The surface this nanobody covers is a set of beta strands and their adjoining loops on a Flavobacterium T9SS type A sorting domain-containing protein. It mixes hydrophobic side chains with lysines and small polar residues. All structures and outcomes here come from comparing computed models, and none has been measured.

The target sequence, which may be a single domain of the protein, is: MSFDVQVAIALSPNPSNGELIKINSNLELDVIELYAVNGQLVQKIEQPTRVGEVYELKNLEKGFYLAKITTGAQSVIKKIIVQ

The starting nanobody is: QVQLVESGGGSVQAGGSLRLSCAASGNTFRILSIGWFRQAPGKEREGVAALILIDDYIYYADSVKGRFTVSLDNAKNTVYLQMNSLKPEDTALYYCAAMVIRYLSGSGGFEIEAYWGQGTQVTVSA

Co-folded model of the target and the binder:
């Protein structure tokens, strides 16, 4: 995983109440995959829509998630906490 | 690729304590997180606590916060769940699970895979 891509993608709020989490990046993201702590793929967004530099995740239930975010040939892992 | 073995379950009276262990073996350096789940009869499986190895963050479910503590013994590749002030509603089959990264051959890509232990029973009597 590239360290530069890791810094270029920021999620807020985190922790979140789950209604809306914004992914801020000037990168074009190809795929966003959300995995629950049990390894289950909860949501997969291909070619996500960006408004400005913001992508949106909505209506997540309480819990812990790992987001695999892919841009070009690179992927990064981000944690998401919904409480 | 990764094997998880739970131990430490048993029966205890309310207010008691138990310590669960999740011993990991295999390609343990590829583990991203190790978490504890539980399933009571007639209920959905729920997350209890997790250790996120990327930044050493520890997550606890609201129902156990302040009573349960996760710890790691790196030398033994073992994650512990210390359960204090146990209540009858904590009765469940407890599983550990790990999210593991698997790099794809011939590319820079990877997959995330889940590995599960067999489960260990915890029974808390009134």
């Amino acid at each position: 995983m590239s360290f530069d891509v890791q810094v270029a993608i920021a999620l807020s709020p985190n922790p979140s109440n789950g209604e809306l989490i914004k992914i801020n990046s000037n990168l074009e993201l190809d795929v966003i995959e959300l995995y629950a702590v049990n390894g289950q793929l909860v949501q997969k967004i291909e070619q996500p829509t960006r408004v400005g530099e913001v992508y949106e995740l909505k209506n997540l239930e309480k819990g812990f998630y790992l987001a695999k975010i892919t841009t070009g040939a690179q992927s990064v892992i981000k944690k998401i906490i919904v409480q | 690729q990764v094997q998880l073995v739970e131990s430490g379950g048993g029966s205890v009276q309310a207010g008691g304590s138990l310590r669960l262990s999740c011993a990991a073996s295999g390609n343990t350096f590829r583990i991203l997180s190790i978490g504890w789940f539980r399933q009571a009869p007639g209920k959905e499986r729920e997350g209890v606590a997790a250790l996120i190895l990327i930044d050493d963050y520890i997550y606890y479910a609201d129902s156990v916060k302040g009573r349960f503590t996760v710890s790691l013994d790196n030398a033994k590749n073992t994650v512990y769940l210390q359960m204090n002030s146990l209540k009858p509603e904590d009765t469940a089959l407890y599983y550990c699970a790990a999210m593991v990264i698997r790099y794809l051959s011939g590319s820079g890509g990877f997959e995330i895979e889940a590995y599960w232990g067999q489960g260990t029973q915890v029974t808390v009597s009134a």

Residues are numbered sequentially along each chain, with no antibody numbering scheme. Every mutation is in the binder, and each mutant is built on and compared with the reference, the best design so far. The first reference is the starting nanobody, which the model cannot place on the target with confidence.

The predicted effect of p.Tyr57Asn in CDR2, together with p.Phe110Tyr in CDR3, is detrimental to binding. One mutation trades an aromatic ring for a small amide, and the other adds a hydroxyl to a ring. Neither design has a reliable pose, so contacts cannot explain the drop or assign it to either mutation.

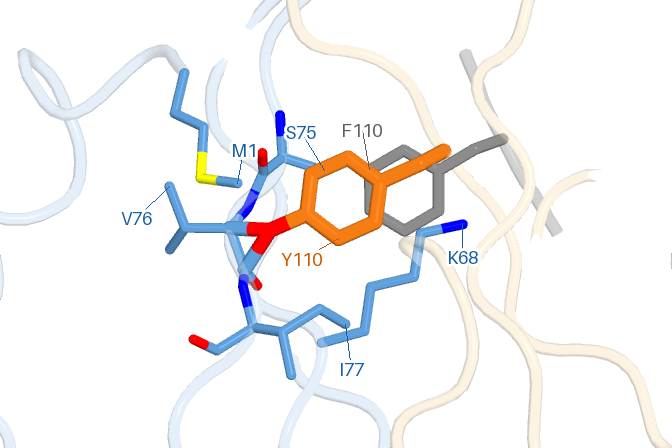
Close-up of p.Phe110Tyr near target Lys68, Ser75, Val76 and Ile77, with the old side chain gray, the new one orange and target residues blue. Only one of the repeated predictions is pictured each time, with dashes for its possible hydrogen bonds; the description keeps to bonds found in a majority of the models.

Against the target, the p.Gly108Leu form is predicted to perform on a par with the reference. This CDR3 position gains a hydrophobic side chain, but the binder's placement remains uncertain and no contacts can be read. The mutation is not kept.

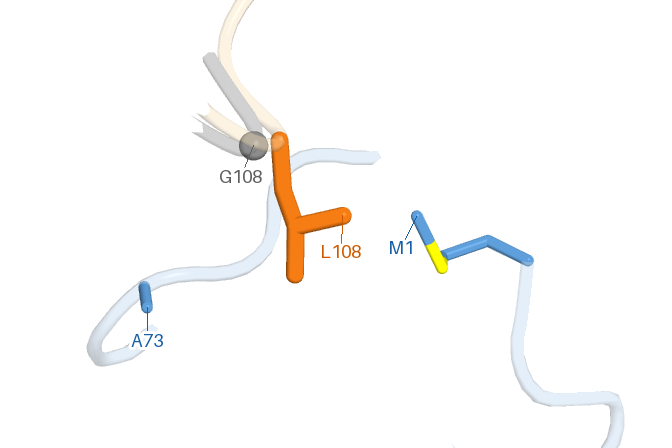
Close-up of p.Gly108Leu with target Met1 and Ala73.

Benchmarked against the reference, the neighboring p.Gly109Leu variant ranks higher for predicted binding. A credible pose now appears, with binder Leu109 resting against target Ala73 and Gln74, where a loop runs into a strand. Leucine offers a nonpolar surface that glycine lacks and restricts the backbone, either of which could help settle CDR3. This mutant becomes the reference.

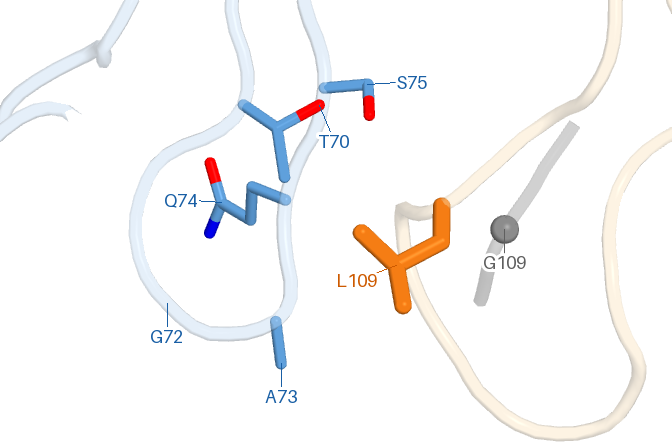
Close-up of p.Gly109Leu with target Thr70, Gly72, Ala73, Gln74 and Ser75.

After p.Ser33Asn in CDR1 and p.Met99Leu in CDR3, the binder is predicted to bind more tightly. Binder Ser33 only grazes target Val37, whereas the longer Asn33 forms a hydrogen bond to its backbone. Binder Leu99 keeps methionine's contact with target Asn38 and Gly39 but gives up Val37 and Leu66, and binder Ala50 also leaves Val37. The new hydrogen bond may outweigh the lost packing, though the pair cannot be separated. Both mutations are carried forward.

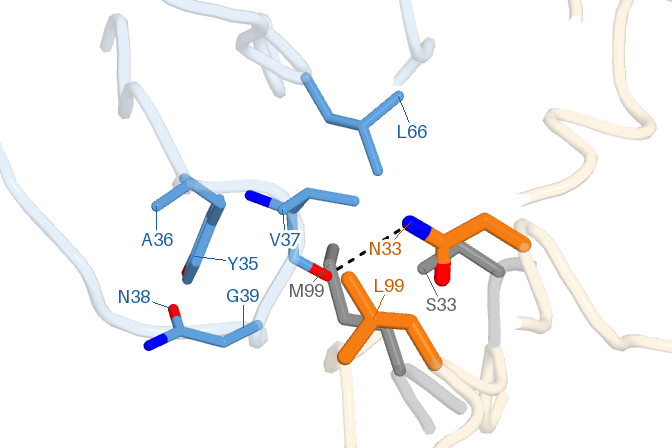
Close-up of p.Ser33Asn and p.Met99Leu with target Tyr35 through Gly39 and Leu66.

The modelled effect of p.Leu99Arg with p.Leu109Arg, both in CDR3, is strongly detrimental. In the reference these leucines cover target Asn38 and Gly39, and Ala73 and Gln74, respectively. With the arginines, no dependable pose remains. Long, charged side chains plausibly suit these uncharged patches poorly, but either mutation could be responsible. The reference stands.

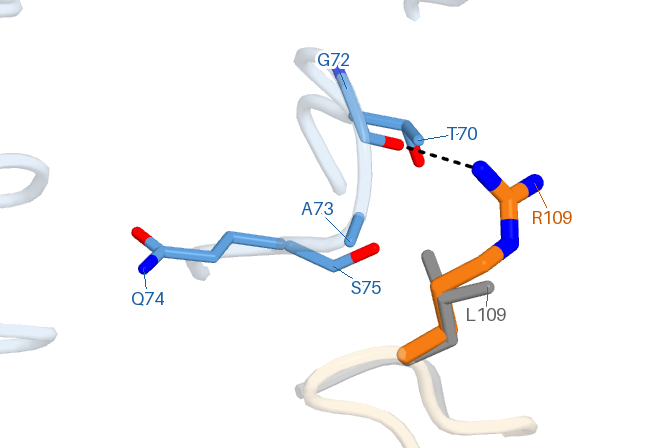
Close-up of p.Leu109Arg with target Thr70 and Gly72 through Ser75.

The p.Tyr57Thr form is predicted to perform worse against the target than the reference. In CDR2, binder Tyr57 lies across target Phe64, Lys79 and Ile81, while threonine offers only a hydrogen bond to Lys79. Binder Asp55 also stops packing on that lysine, and binder Leu99 shifts from target Asn38 to Val37. The polar contact apparently cannot replace a broad ring on this largely hydrophobic patch, so tyrosine stays.

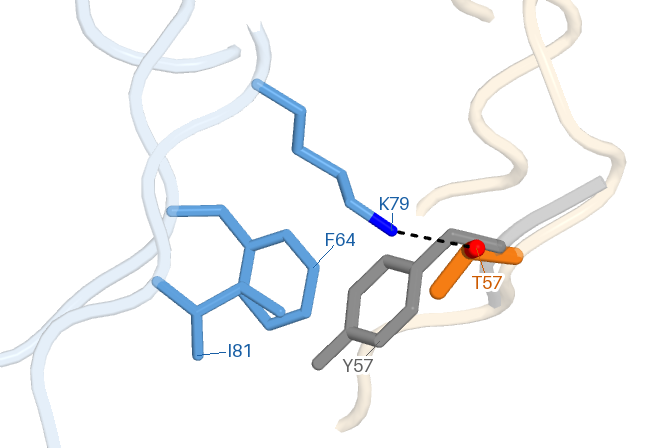
Close-up of p.Tyr57Thr with target Phe64, Lys79 and Ile81.

Set beside the reference, the p.Asp55Glu variant ranks about equally for computed binding. Either acid at this CDR2 position packs on target Lys79 and forms a salt bridge with it, and the longer glutamate also reaches target Lys78. A flexible lysine can probably meet the charge at either length, and the extra reach brings no evident benefit. Aspartate is retained.

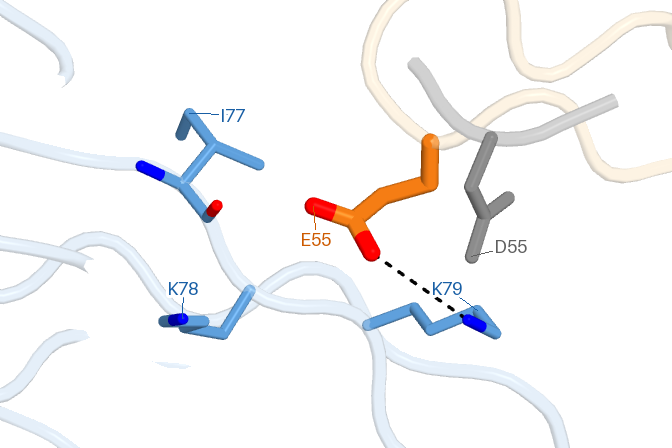
Close-up of p.Asp55Glu with target Ile77, Lys78 and Lys79.

After p.Asn33Arg and p.Gly108Arg, the binder is expected to bind more loosely. Binder Arg33 preserves the hydrogen bond to the backbone of target Val37. Binder Gly108 makes backbone hydrogen bonds with target Ala73 and Ser75, whereas Arg108 keeps only the Ser75 bond and packs on Gln74. Binder Tyr59 gains target Val37, but binder Leu99 and Trp116 both lose target Asn38. That loss, or added positive charge facing a lysine-rich surface, may account for the decline. Neither mutation is isolated, and neither is kept.

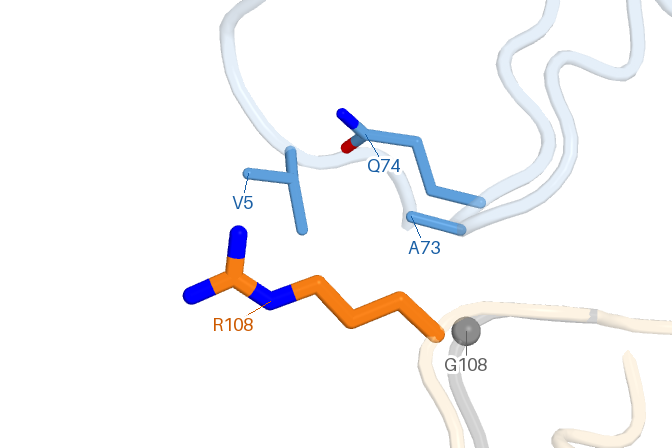
Close-up of p.Gly108Arg with target Val5, Ala73 and Gln74.

The effect of p.Gly108Pro with p.Leu109Arg on predicted binding is highly unfavorable. Binder Pro108 touches target Ala73 and Gln74, but glycine's backbone hydrogen bonds are gone. Binder Arg109 leaves the leucine's patch for a salt bridge with target Asp30, packing on Thr70 and a hydrogen bond to the Gly72 backbone. These attractive-looking contacts do not rescue the pair, perhaps because proline, with no amide hydrogen and a constrained backbone, disturbs the pairing with the target strand. The reference is unchanged.

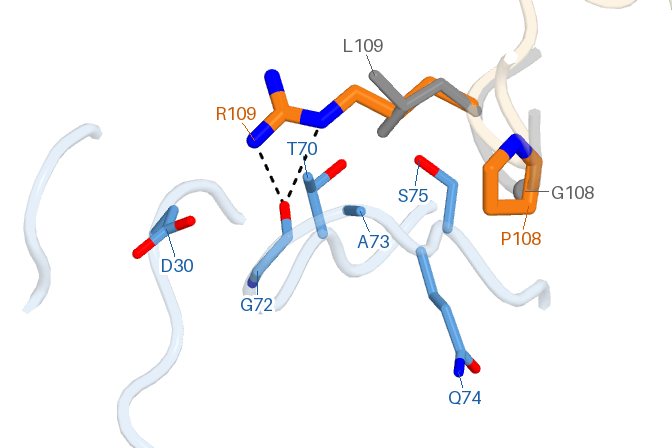
Close-up of p.Gly108Pro and p.Leu109Arg with target Asp30, Thr70 and Gly72 through Ser75.

Against the target, the form carrying p.Leu109Val and p.Phe110Asp performs far worse than the reference in the model. Binder Phe110 normally spreads over target Lys68, Ser75, Val76 and Ile77, with a backbone hydrogen bond to Lys68, and the mutant can no longer be placed reliably. Aspartate might seem a good partner for the lysine, but it removes a large nonpolar surface. That is a plausible cause, although the shorter valine at binder position 109 may contribute. Both mutations are discarded.

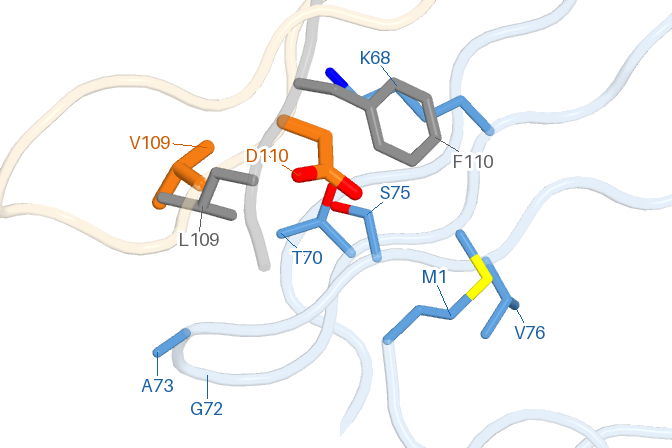
Close-up of p.Leu109Val and p.Phe110Asp with target Lys68, Thr70, Ala73, Ser75 and Val76.

Benchmarked against the reference, the variant with p.Leu32His in CDR1 and p.Leu99Tyr ranks far lower for predicted binding. The original leucines meet target Ile77 and the Asn38–Gly39 loop, respectively, while the mutant has no trustworthy pose. Both replacements put a rigid, more polar ring in place of an aliphatic side chain, which may fit poorly. Their separate costs are unknown, and the leucines remain.

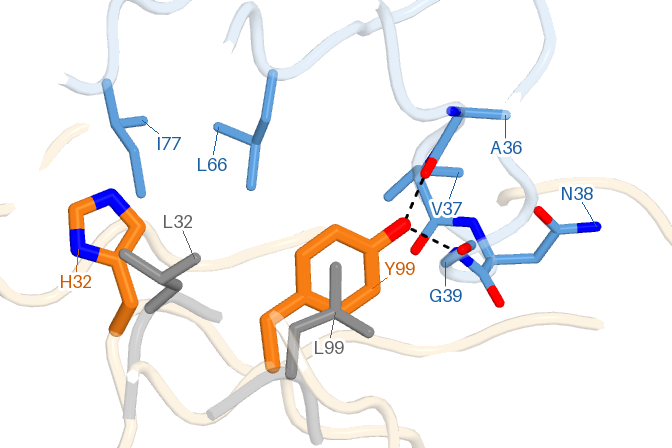
Close-up of p.Leu32His and p.Leu99Tyr with target Ala36 through Gly39, Leu66 and Ile77.

After p.Ala114Gly in CDR3, the binder is predicted to bind much more loosely. Binder Ala114 only brushes target Asn38, and glycine makes no lasting contact. So small a change in contacts does not explain so large a drop. One possibility is that glycine loosens the base of CDR3 and unsettles the residues ahead of it. Alanine is kept.

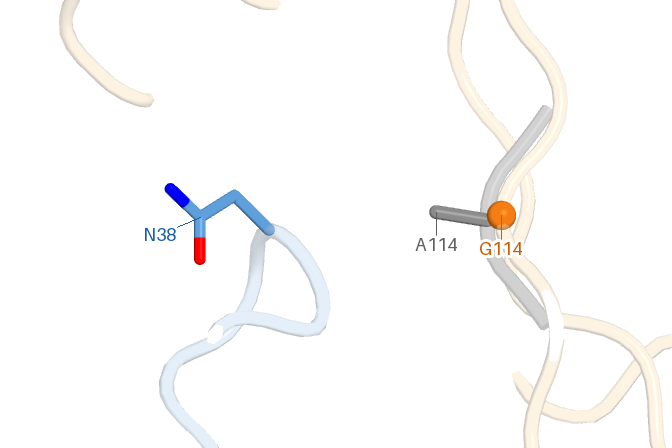
Close-up of p.Ala114Gly with target Asn38.

The computed effect of p.Leu32Tyr on binding is strongly detrimental. Binder Tyr32 keeps leucine's contact with target Ile77 and adds Leu66, and binder Ile101 also reaches Ile77. However, binder Ile54, Asp55 and Leu99 lose their packing on target Ile77, Lys79 and Asn38, respectively. The larger ring seems to win local contact by displacing other parts of the binder, and it is not adopted.

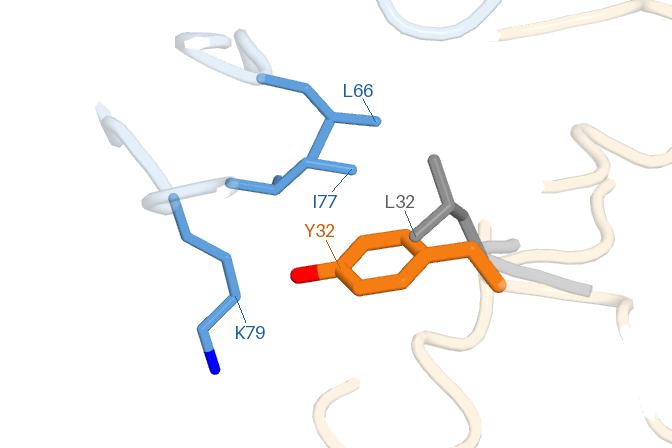
Close-up of p.Leu32Tyr with target Leu66, Ile77 and Lys79.

The p.Leu109Phe form is expected to perform worse against the target than the reference. The ring covers target Thr70 and Gly72 as well as leucine's Ala73 and Gln74, and binder Tyr59 gains target Val37. Meanwhile, binder Gly108 loses its backbone hydrogen bond with target Ala73. The added bulk may shift CDR3 off its preferred position, though the contacts do not establish the cause. Leucine stays.

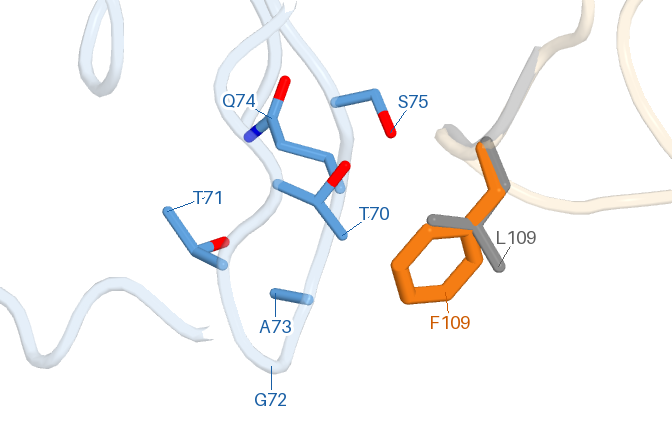
Close-up of p.Leu109Phe with target Thr70 through Ser75.

Compared with the reference, the p.Leu99Pro variant ranks lower for modelled binding. Proline still meets target Asn38 and Gly39 and adds Leu66, while binder Ala114 picks up Gly39. The losses lie farther away: binder Leu32 and Ile54 leave target Ile77, and binder Tyr57 leaves target Lys79. A constrained backbone at the start of CDR3 may alter how the whole binder sits. The mutation is dropped.

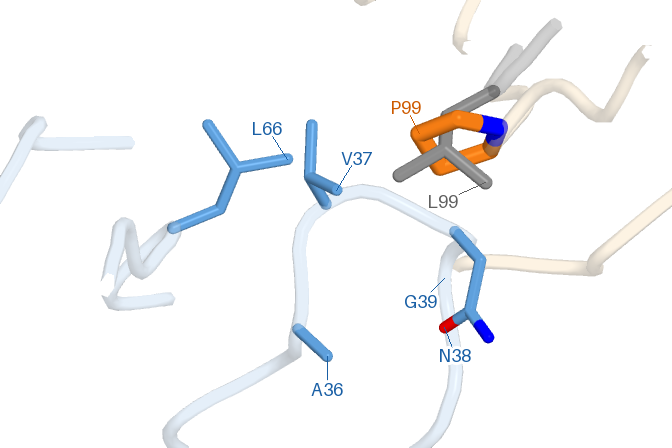
Close-up of p.Leu99Pro with target Ala36 through Gly39 and Leu66.

After p.Ile52Val in CDR2 and p.Gly108Pro, predicted binding is much looser. Binder Val52 retains isoleucine's contact with target Phe64. Binder Pro108 touches target Gln74 but again lacks the backbone hydrogen bonds to Ala73 and Ser75. This repeated loss makes proline the likelier cause, although it is never tested alone. Neither mutation goes forward.

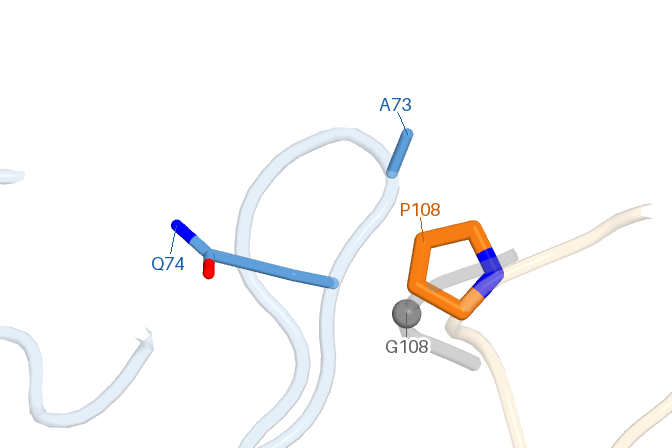
Close-up of p.Gly108Pro with target Ala73 and Gln74.

The predicted effect of p.Leu53Asn in CDR2, together with p.Gly108Leu, is favorable for binding. Binder position 53 has no persistent target contact with either side chain. Binder Leu108 packs on target Gln74 and keeps the backbone hydrogen bond with Ser75, though not with Ala73, and binder Tyr59 gains target Val37. The new packing may help, but binder Arg108 makes similar contacts in a lower-ranked mutant, and p.Gly108Leu alone is neutral in the starting design. An indirect contribution from binder Asn53 therefore remains possible. The pair becomes the reference.

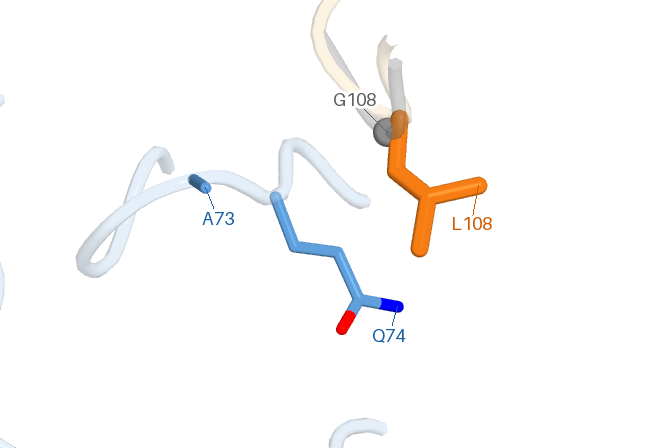
Close-up of p.Gly108Leu with target Ala73 and Gln74.

Against the target, the p.Leu99Trp form is predicted to perform far worse than the reference. Tryptophan meets the same target residues as leucine, Asn38 and Gly39, but binder Asn33 loses its hydrogen bond to the target Val37 backbone and binder Tyr59 loses target Phe64. The bulky indole probably holds neighboring parts of the binder away from the surface. Leucine is retained.

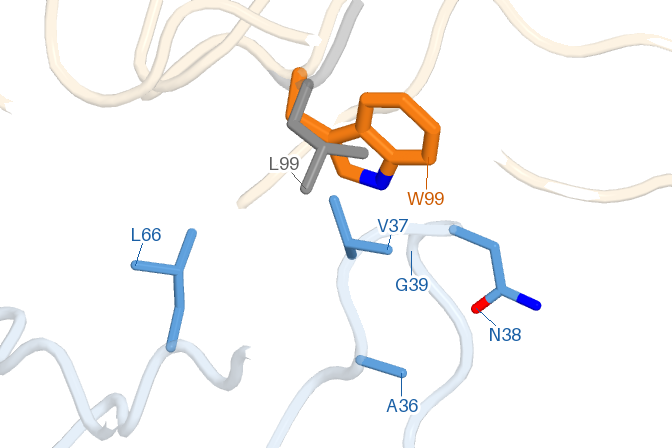
Close-up of p.Leu99Trp with target Ala36 through Gly39 and Leu66.

The best design overall carries p.Ser33Asn, p.Leu53Asn, p.Met99Leu, p.Gly108Leu and p.Gly109Leu. It ranks far above the starting nanobody for predicted binding, with moderate confidence in the modelled interface.

Its sequence is: QVQLVESGGGSVQAGGSLRLSCAASGNTFRILNIGWFRQAPGKEREGVAALINIDDYIYYADSVKGRFTVSLDNAKNTVYLQMNSLKPEDTALYYCAALVIRYLSGSLLFEIEAYWGQGTQVTVSA

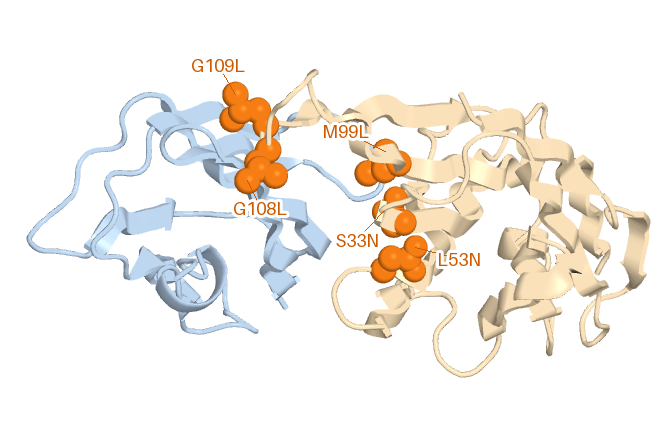
The whole final complex, with the target pale blue, the binder pale orange and side chains that differ from the start shown as orange spheres.

Along the target stretch from Ala73 to Ile77, the predictions favor a hydrophobic CDR3 segment that can also pair with the backbone. Binder Leu108 bonds to the target Ser75 backbone, Leu109 covers Ala73 and Gln74, and Phe110 spans Lys68 and Ser75 through Ile77. Leucine at binder position 109 is the clearest individual gain, outranking both glycine and phenylalanine.

At the target's Val37–Gly39 loop, the favored design combines a hydrogen-bonding Asn33 with a moderately sized Leu99, supported by framework Phe37 and Trp116, while binder Ile112 covers nearby target Tyr35. On the strands, it places aliphatic Leu32 and Ile54 against target Ile77, and Ile52, Tyr57 and Tyr59 around target Phe64, with the ring at position 57 preferred to threonine. Acids meet the target's lysines: binder Asp55 or Glu55 pairs with Lys79, and the unvaried Glu111 and Asp62 pair with Lys68 and Lys62, respectively.

The predictions disfavor the larger rings tried at binder positions 32, 99 and 109, proline at 99 and glycine at 114. Proline at 108, aspartate at 110 and the arginine substitutions are also suspect, though they appear only in double mutants. Overall, the models favor side chains that fit their own patch while leaving the rest of the interface in place, since added local contact often comes with losses elsewhere.